Interviewer: The target is glutamate racemase from Treponema pallidum subsp. pallidum, and the binder is a nanobody.

Target sequence: MSDRREQFQYAFLDSGIGGLPYAHALRVRVPEASLVYVADRVYFPYGNKSSAQIIARASAVLQKVQTNFSPHIVVLACNSMSVNALEFLRAQVSVPVVGVVPAIKQAVACSHKKHIGVLATQCTITHPYTACLRAQFGAGCVFQMRADARLIECLERGLIFEVEDMQREAVARSVMPFQEAGVDVLVLACTHFVHVRHLFQDCVGTSCTVVDSLEGVVRRTLRLCPPQSQLRGNAACYVTGARDAVCAARYARYAQHFGLRWAGFLDV

Starting nanobody: EVQLVESGGGLVQAGESLRLSCAASGSIGVILFMGWYRQPPGKQREGVAAIDMLNITAYAESVKGRFAISKANAKNTVYLQMNSLRPEDTAVYYCKVTTLTGHYWGQGTQVTVSS

Co-folded model of the target and the binder:
Amino acid sequence: MSDRREQFQYAFLDSGIGGLPYAHALRVRVPEASLVYVADRVYFPYGNKSSAQIIARASAVLQKVQTNFSPHIVVLACNSMSVNALEFLRAQVSVPVVGVVPAIKQAVACSHKKHIGVLATQCTITHPYTACLRAQFGAGCVFQMRADARLIECLERGLIFEVEDMQREAVARSVMPFQEAGVDVLVLACTHFVHVRHLFQDCVGTSCTVVDSLEGVVRRTLRLCPPQSQLRGNAACYVTGARDAVCAARYARYAQHFGLRWAGFLDV
Amino acid sequence: EVQLVESGGGLVQAGESLRLSCAASGSIGVILFMGWYRQPPGKQREGVAAIDMLNITAYAESVKGRFAISKANAKNTVYLQMNSLRPEDTAVYYCKVTTLTGHYWGQGTQVTVSS
């Protein structure tokens, strides 16, 4: 089990399930894409960790991924990981590393009222990178920045498998402050929220546009690393940490839902 | 446009120290990340040391404990203090600066460590 070395062209890293829609979206565009998804479940959630902790942890996961899977490109499918660790990880490897950053430039271009909401982790909101994005691209805009760790936890625990009314209620609570503020663009700046993007859009209605980075990240990934036919189509999901039957059952269900083979645990 | 000027390279004996500096000028904007890379003779360029907006630093394993990166934000300058130099540290050292708009590299400065 631990001795298997598989080669994948694309590697997607996240702290939990947030990156799965990104890996899935790549596979929708390239059905035979060879990819591995790795969740650093041991350190979930990244959104409440220090920058130093995130950098150290992401570096350890990246080294294991390089050793075991030899990917041609790495996607950090986690906003918290990207804003904290992207450049440090780029310095450690010779292959391209693509990040998921808050789509503030796109949001400013979309906004007519220049009143923009951003839903993220506290870590992402407070990072100076996010303030720099607003300063560079968001002149003349008012930003409402909010964290919702509860919704992230609910999503991680399987909210997408619950009845739709439960999902809509959880999203509505998260959206309400932005509706009260009158934003006309809502940025989903945590990859977990992409799982329920459609519910966010339903909830805000036609007066507000929901924006994320999914399509742009997938296009950039494929541009930097076009699919290669010599790598066999294989889509696998690993999580970090020691074997755990509850964790295994949860991630096997998520892997099946997104069309990935549940492949087990990585010792990181 | 951003321009990087590296200085401080040279020839030294094993065990000695050097301090590299890299000053950024031009339309810099916000600097997200500053780092040092090196290209040893006949090898690929590799990361050596880095520092970000939060002053978090990282080092290649081969230089931990011997090299120290620092910066002077008011001068848009990054430094690499290289102590206990070894012949295998011989390389062209490059400064890299990352902004919201792109990645910029210096022209490189030669460091040669003789035994």
């Amino acid at each position: 089990m631990s001795d298997r070395r598989e080669q994948f062209q694309y590697a997607f890293l996240d702290s939990g399930i947030g990156g799965l829609p990104y890996a899935h979206a790549l596979r929708v565009r390239v059905p035979e894409a060879s990819l591995v998804y790795v969740a650093d479940r041991v350190y979930f959630p990244y959104g409440n960790k220090s920058s130093a902790q995130i950098i150290a942890r992401a570096s350890a996961v990246l080294q294991k991924v390089q050793t075991n899977f030899s990917p041609h490109i790495v996607v950090l499918a986690c906003n918290s990981m990207s804003v904290n660790a992207l450049e440090f990880l780029r310095a450690q490897v010779s292959v391209p590393v693509v990040g998921v950053v808050p789509a503030i430039k796109q949001a400013v271009a979309c906004s007519h009222k220049k009143h923009i909401g951003v839903l993220a982790t506290q870590c992402t909101i407070t990072h100076p990178y996010t303030a720099c994005l607003r300063a560079q691209f968001g002149a003349g805009c008012v930003f409402q920045m909010r964290a919702d760790a509860r919704l992230i936890e609910c999503l991680e625990r399987g909210l997408i498998f619950e009845v739709e009314d439960m999902q809509r209620e959880a999203v509505a609570r998260s959206v309400m402050p932005f509706q009260e503020a009158g934003v006309d663009v809502l940025v989903l700046a945590c990859t977990h929220f992409v799982h329920v993007r459609h519910l966010f859009q339903d909830c805000v209605g036609t007066s507000c546009t929901v924006v994320d980075s999914l399509e742009g990240v997938v296009r950039r990934t494929l541009r930097l690393c076009p699919p290669q036919s010599q790598l066999r189509g294989n889509a696998a999901c690993y999580v970090t940490g020691a074997r755990d039957a509850v964790c295994a059952a949860r991630y096997a269900r998520y892997a099946q839902h997104f069309g990935l083979r549940w492949a087990g645990f990585l010792d990181v | 446009e951003v321009q990087l000027v590296e200085s401080g390279g040279g020839l030294v004996q094993a065990g000695e120290s050097l301090r590299l500096s890299c000053a950024a000028s031009g339309s810099i904007g916000v600097i997200l990340f500053m780092g040092w890379y090196r290209q040893p003779p006949g090898k690929q360029r590799e990361g050596v040391a880095a520092i970000d907006m939060l002053n978090i630093t990282a080092y290649a394993e081969s230089v931990k404990g011997r090299f120290a990166i620092s910066k002077a934000n008011a001068k848009n300058t990054v430094y690499l203090q290289m102590n206990s130099l070894r012949p295998e540290d011989t390389a062209v050292y490059y400064c890299k600066v990352t902004t919201l708009t792109g990645h910029y590299w210096g022209q490189g400065t030669q460091v040669t460590v003789s035994s």

Where do they meet?

Designer: On a mostly helical surface. Target E87, F88 and A91 face nanobody F33, Y37, part of CDR2, and K96 and T98 of CDR3. A second target patch, from H127 to F137, meets residues from all three CDRs. Numbering is sequential along each chain, with no antibody scheme.

All structures and effects here are computed rather than measured, reflecting how a model rates the predicted interface. Each variant is built on and compared with the template, the best design so far.

Interviewer: What does H103D do in the nanobody's CDR3?

Designer: Predicted binding is far weaker. H103 only grazes target E87 and R90, and with aspartate the model cannot place the nanobody reliably. Repulsion from E87 is a plausible cause.

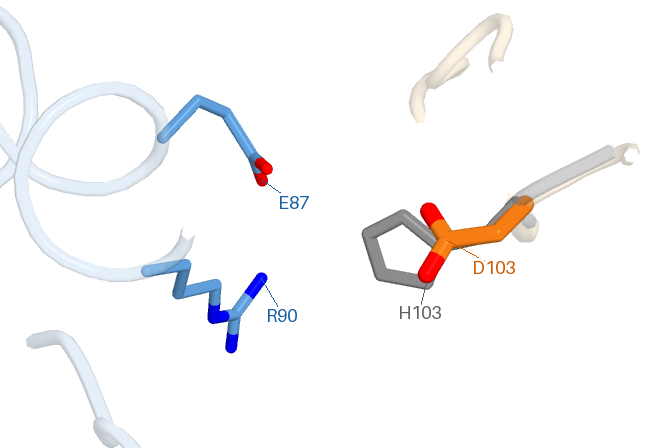
H103D beside target E87 and R90, with the old side chain gray, the new one orange and target residues blue. Throughout, dashed lines are the polar contacts of just the one model drawn; the text follows the consensus of the predictions, so the two can differ.

Interviewer: And F33K, in CDR1?

Designer: It scores far below the template. F33 rests against target E87 and F88, while the lysine variant has no dependable pose. Lysine could in principle pair with E87, but that apparently cannot replace a ring against F88.

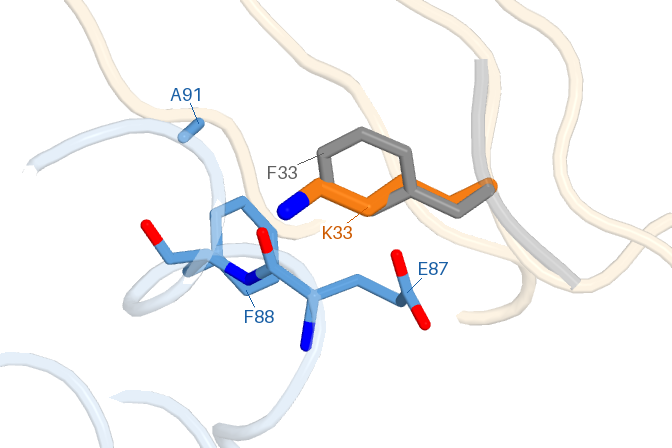
F33K laid onto the template's pose, with target E87, F88 and A91.

Interviewer: What about V30K+F33M, both in CDR1?

Designer: That ranks far lower. In the template, V30 touches target C132 and F33 meets E87 and F88; the variant's placement is uncertain. Burying a charge or losing the ring could each be responsible.

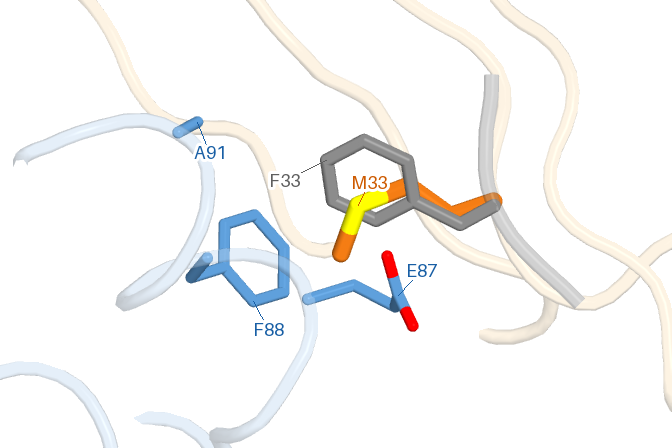
F33M superimposed on the template's pose, near target E87, F88 and A91.

Interviewer: How does T98Y fare in CDR3?

Designer: Predicted binding is much weaker. T98 sits against target E87 and hydrogen-bonds to it. With tyrosine, no convincing arrangement emerges, perhaps because the ring is too large for that space.

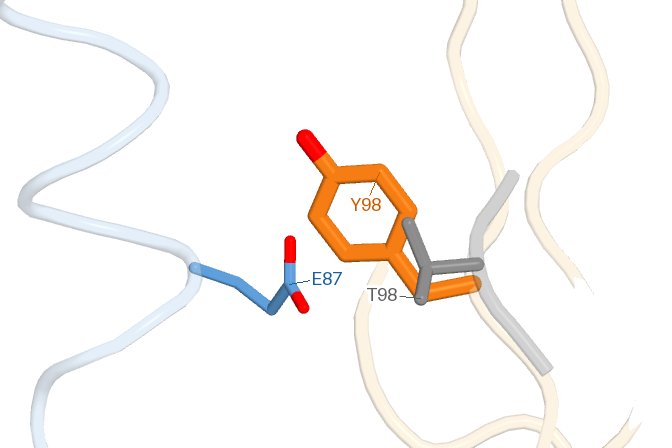
T98Y next to target E87.

Interviewer: What happens with M53I, in CDR2?

Designer: It scores above the template and replaces it. Both side chains lie against target P128, so the contacts alone don't explain the gain. The stiffer, branched isoleucine may fit the proline ring with less loss of freedom.

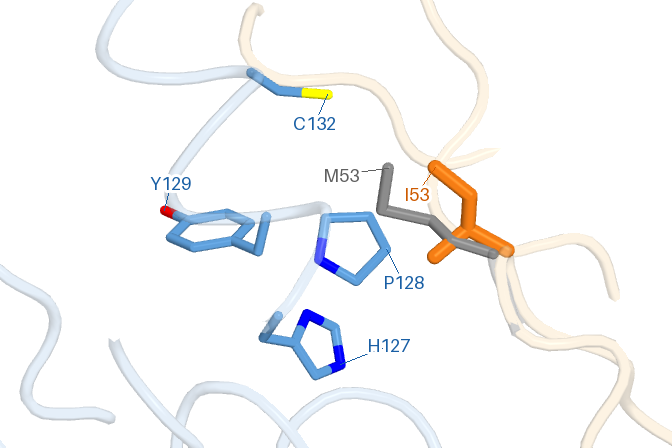
M53I with target H127, P128, Y129 and C132.

Interviewer: And T57L, further along CDR2?

Designer: It ranks about level, so the template keeps T57. Either residue only brushes target F88, which suggests that added hydrophobic surface has little to meet here.

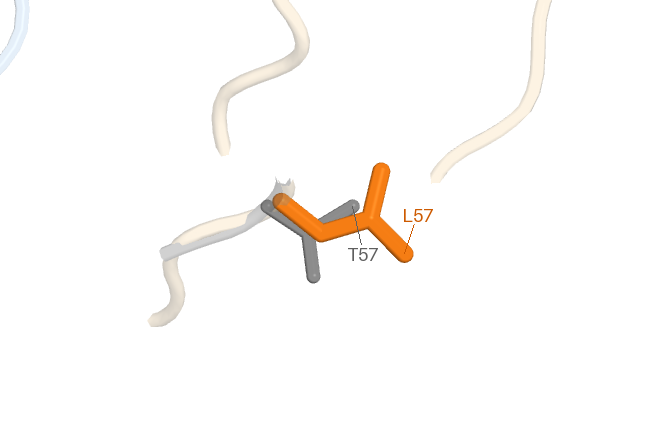
T57L, with no target residue near enough to be drawn.

Interviewer: What does F33H+L54W give?

Designer: Far weaker predicted binding. The template has F33 against target E87 and F88, and CDR2's L54 against H127 and P128. The variant cannot be placed with confidence. Histidine may be too polar or tryptophan too bulky, but their effects are not separated.

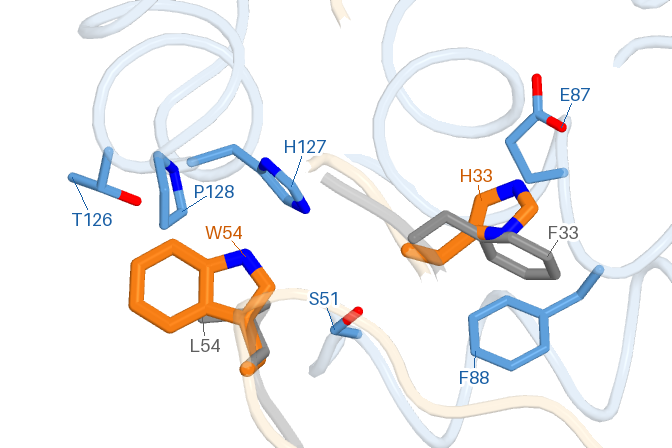
F33H+L54W laid onto the template's pose, with target E87, F88, H127 and P128.

Interviewer: What about A58Y, in CDR2?

Designer: It ranks far lower. A58 is one of several nanobody residues surrounding target F88, and the tyrosine variant finds no reliable pose. Alanine probably leaves room for the target's ring that tyrosine would take up.

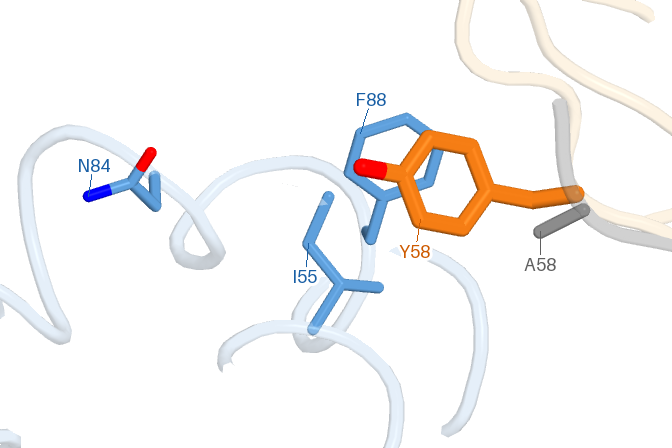
A58Y overlaid on the template's pose, beside target I55, N84 and F88.

Interviewer: How about T98V+T101L, in CDR3?

Designer: Predicted binding is far stronger, and both substitutions join I53 in the template. V98 gives up threonine's hydrogen bond but stays against target E87, which now hydrogen-bonds to nanobody H103. L101, like the threonine before it, only skims target Q136. Valine is close to threonine in shape, so it may fit where tyrosine does not, though neither substitution can be credited alone.

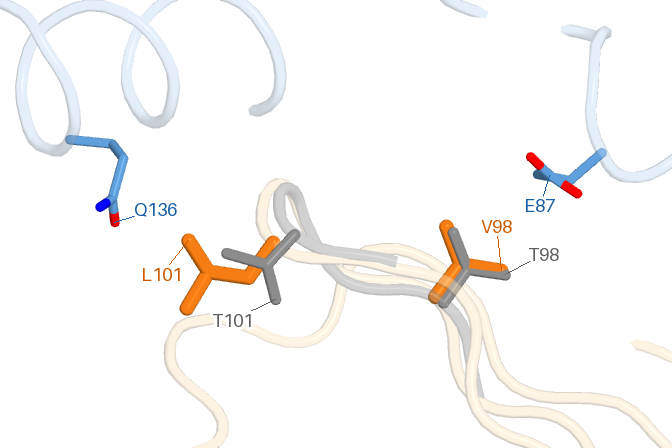
T98V+T101L with target E87 and Q136.

Interviewer: What does F33I do on this template?

Designer: It scores far below it. Isoleucine still touches target E87 and F88, so the partners are unchanged. The inference is that hydrophobicity is not enough, and that a flat ring fits better against F88.

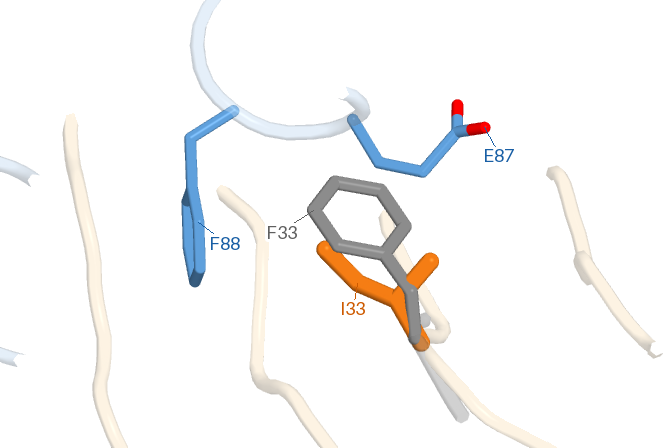
F33I beside target E87 and F88.

Interviewer: And F33Y?

Designer: It ranks lower, though the drop is smaller than with isoleucine. Tyrosine keeps the ring and the contacts with target E87 and F88. Its hydroxyl may be awkward to bury, but the contacts don't show why. F33 stays.

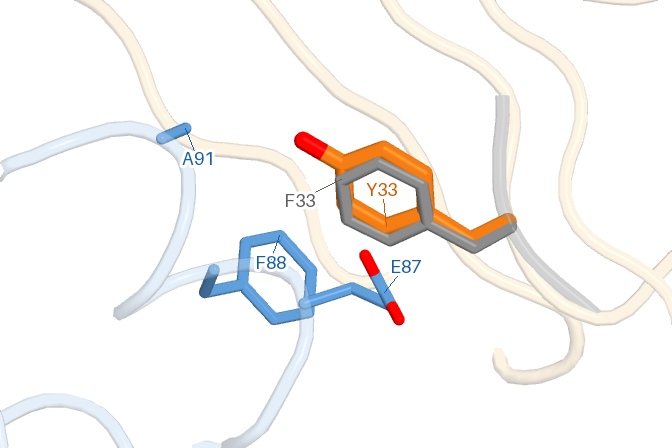
F33Y with target E87, F88 and A91.

Interviewer: What does H103D do now that V98 and L101 are present?

Designer: Predicted binding is again far weaker. Histidine's hydrogen bond to target E87 gives way to a negative charge close to that glutamate. This supports repulsion as the explanation on both templates.

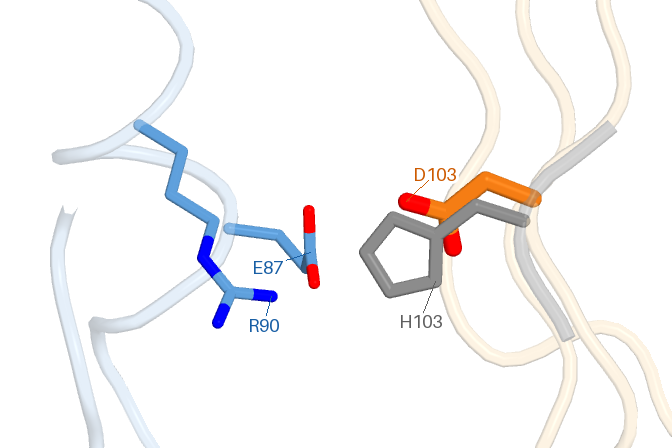
H103D near target E87 and R90.

Interviewer: What comes of G29S+L100P+H103S, spanning CDR1 and CDR3?

Designer: It ranks higher and becomes the template. G29 has no steady contact, whereas S29 hydrogen-bonds to target Q136. P100 keeps leucine's contacts with target C132 and Q136 but loses Y129 and L133. S103 drops the hydrogen bond to E87 and hardly reaches it. Elsewhere, nanobody L101 settles against target Q136, and I56 gains contact with target S51 and A52.

The new hydrogen bond may help, and proline may steady the loop, but their shares are unknown. Since neutral serine is tolerated here at 103, aspartate's problem looks more like its charge than the missing bond.

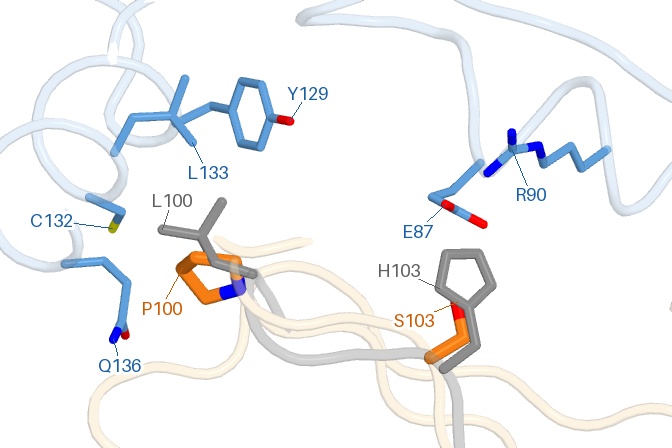
L100P+H103S with target E87, R90, Y129, C132, L133 and Q136.

Interviewer: And I53L+P100V+L101Q?

Designer: That scores far below the template. L53 still meets target P128, and V100 adds Y129, L133 and F137 to proline's partners. However, Q101 keeps Q136 while losing leucine's contact with F137, and nanobody S29 loses its hydrogen bond to Q136. Touching more of the target from position 100 does not ensure a gain, possibly because the neighbouring loops shift.

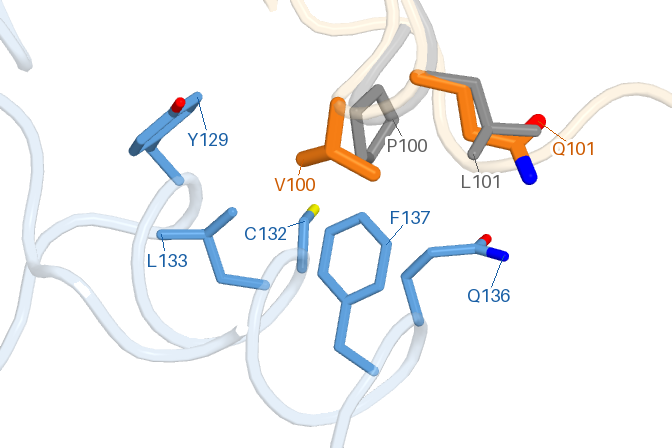
P100V+L101Q with target Y129, C132, L133, Q136 and F137.

Interviewer: What about L32I+P100Q+L101H?

Designer: Predicted binding is much weaker. In CDR1, I32 keeps target Y129 but loses C132. Q100 also loses C132, retaining Q136. H101 gains a hydrogen bond to Q136 but leaves F137. Nanobody S29 loses its hydrogen bond, and I56 its contacts with target S51 and A52. The new polar bond seems a poor trade for these losses, though no single substitution can be blamed.

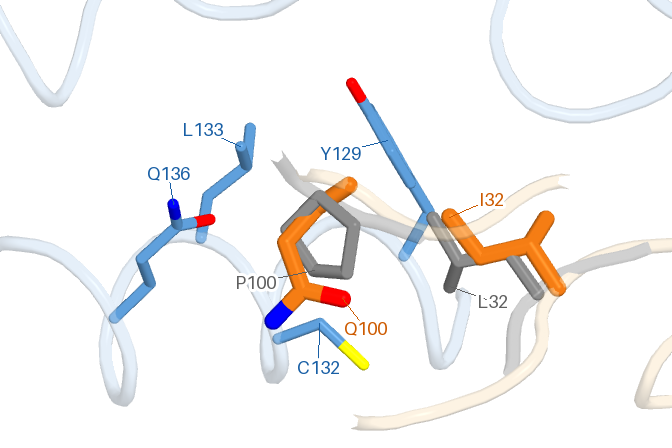
L32I+P100Q beside target Y129, C132, L133 and Q136.

Interviewer: How does I28L+V30T+I53M compare?

Designer: It ranks lower. Position 28 makes no lasting contact either way, and T30 touches target C132 as valine does. M53 keeps P128 and adds C132, while the bond from nanobody S29 to target Q136 disappears. The result agrees with the earlier preference for isoleucine at 53, but the CDR1 substitutions may contribute.

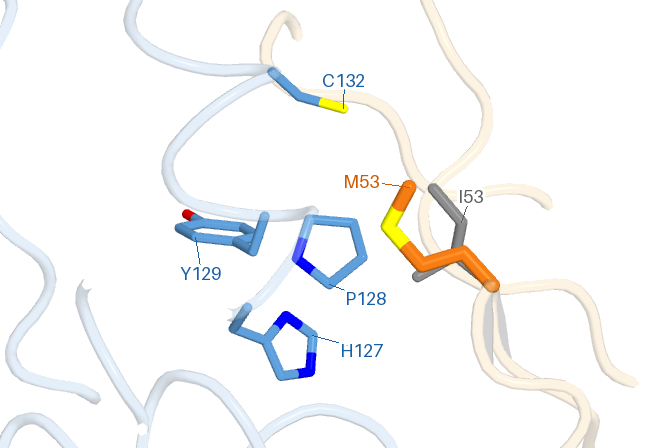
I53M with target H127, P128, Y129 and C132.

Interviewer: And V30M+L54Q+L101G?

Designer: Predicted binding is essentially unchanged, so the template stays. M30 retains the contact with target C132. Q54 lies against H127 and P128 as leucine does, and adds hydrogen bonds to target S51 and H127. G101 loses Q136 and F137, and nanobody I56 loses target A52. Gains and losses may cancel, or each may be small.

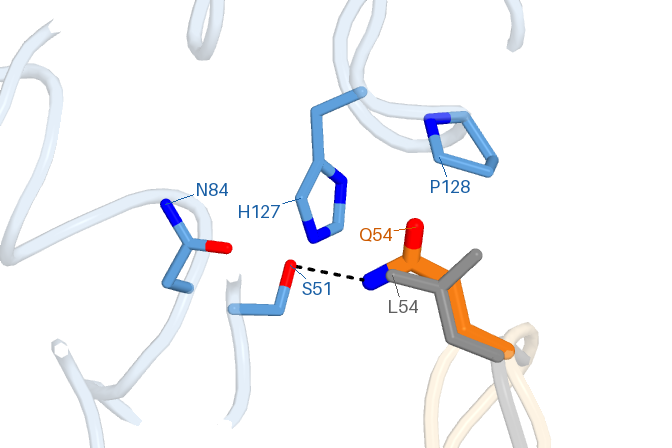
L54Q with target S51, N84, H127 and P128.

Interviewer: Which design is best overall?

Designer: The one carrying G29S+M53I+T98V+L100P+T101L+H103S. It ranks far higher than the start, and its interface is predicted with confidence.

Final nanobody: EVQLVESGGGLVQAGESLRLSCAASGSISVILFMGWYRQPPGKQREGVAAIDILNITAYAESVKGRFAISKANAKNTVYLQMNSLRPEDTAVYYCKVVTPLGSYWGQGTQVTVSS

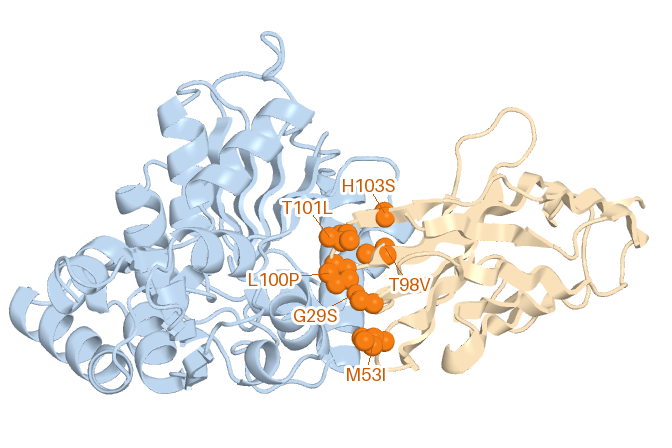
The whole final complex, with the target pale blue, the nanobody pale orange and side chains that differ from the start as orange spheres.

Interviewer: What does this target want from a binder?

Designer: Around target F88, the predictions favor phenylalanine at nanobody position 33 and a small residue at 58, with A50, D52 and I56 completing the enclosure. Target E87 takes a salt bridge from K96 and contact from a compact residue at 98. Target A91 meets framework Y37 and forms a backbone hydrogen bond with G47. Of these positions, only 33, 58 and 98 are tested by substitution.

On the other patch, they favor isoleucine over methionine at 53, against target P128. The best design also places V30, L32 and P100 around target C132, S29 in a hydrogen bond with Q136, and L101 against Q136 and F137. Those preferences come from combined substitutions and are less certain, and one combination tolerates M30, Q54 and G101.

The predictions argue against replacing F33, putting a large ring at 58 or 98, or bringing a negative charge near target E87 from position 103. Overall, they seem to favor side chains that fit the available space over those that simply reach more of the target.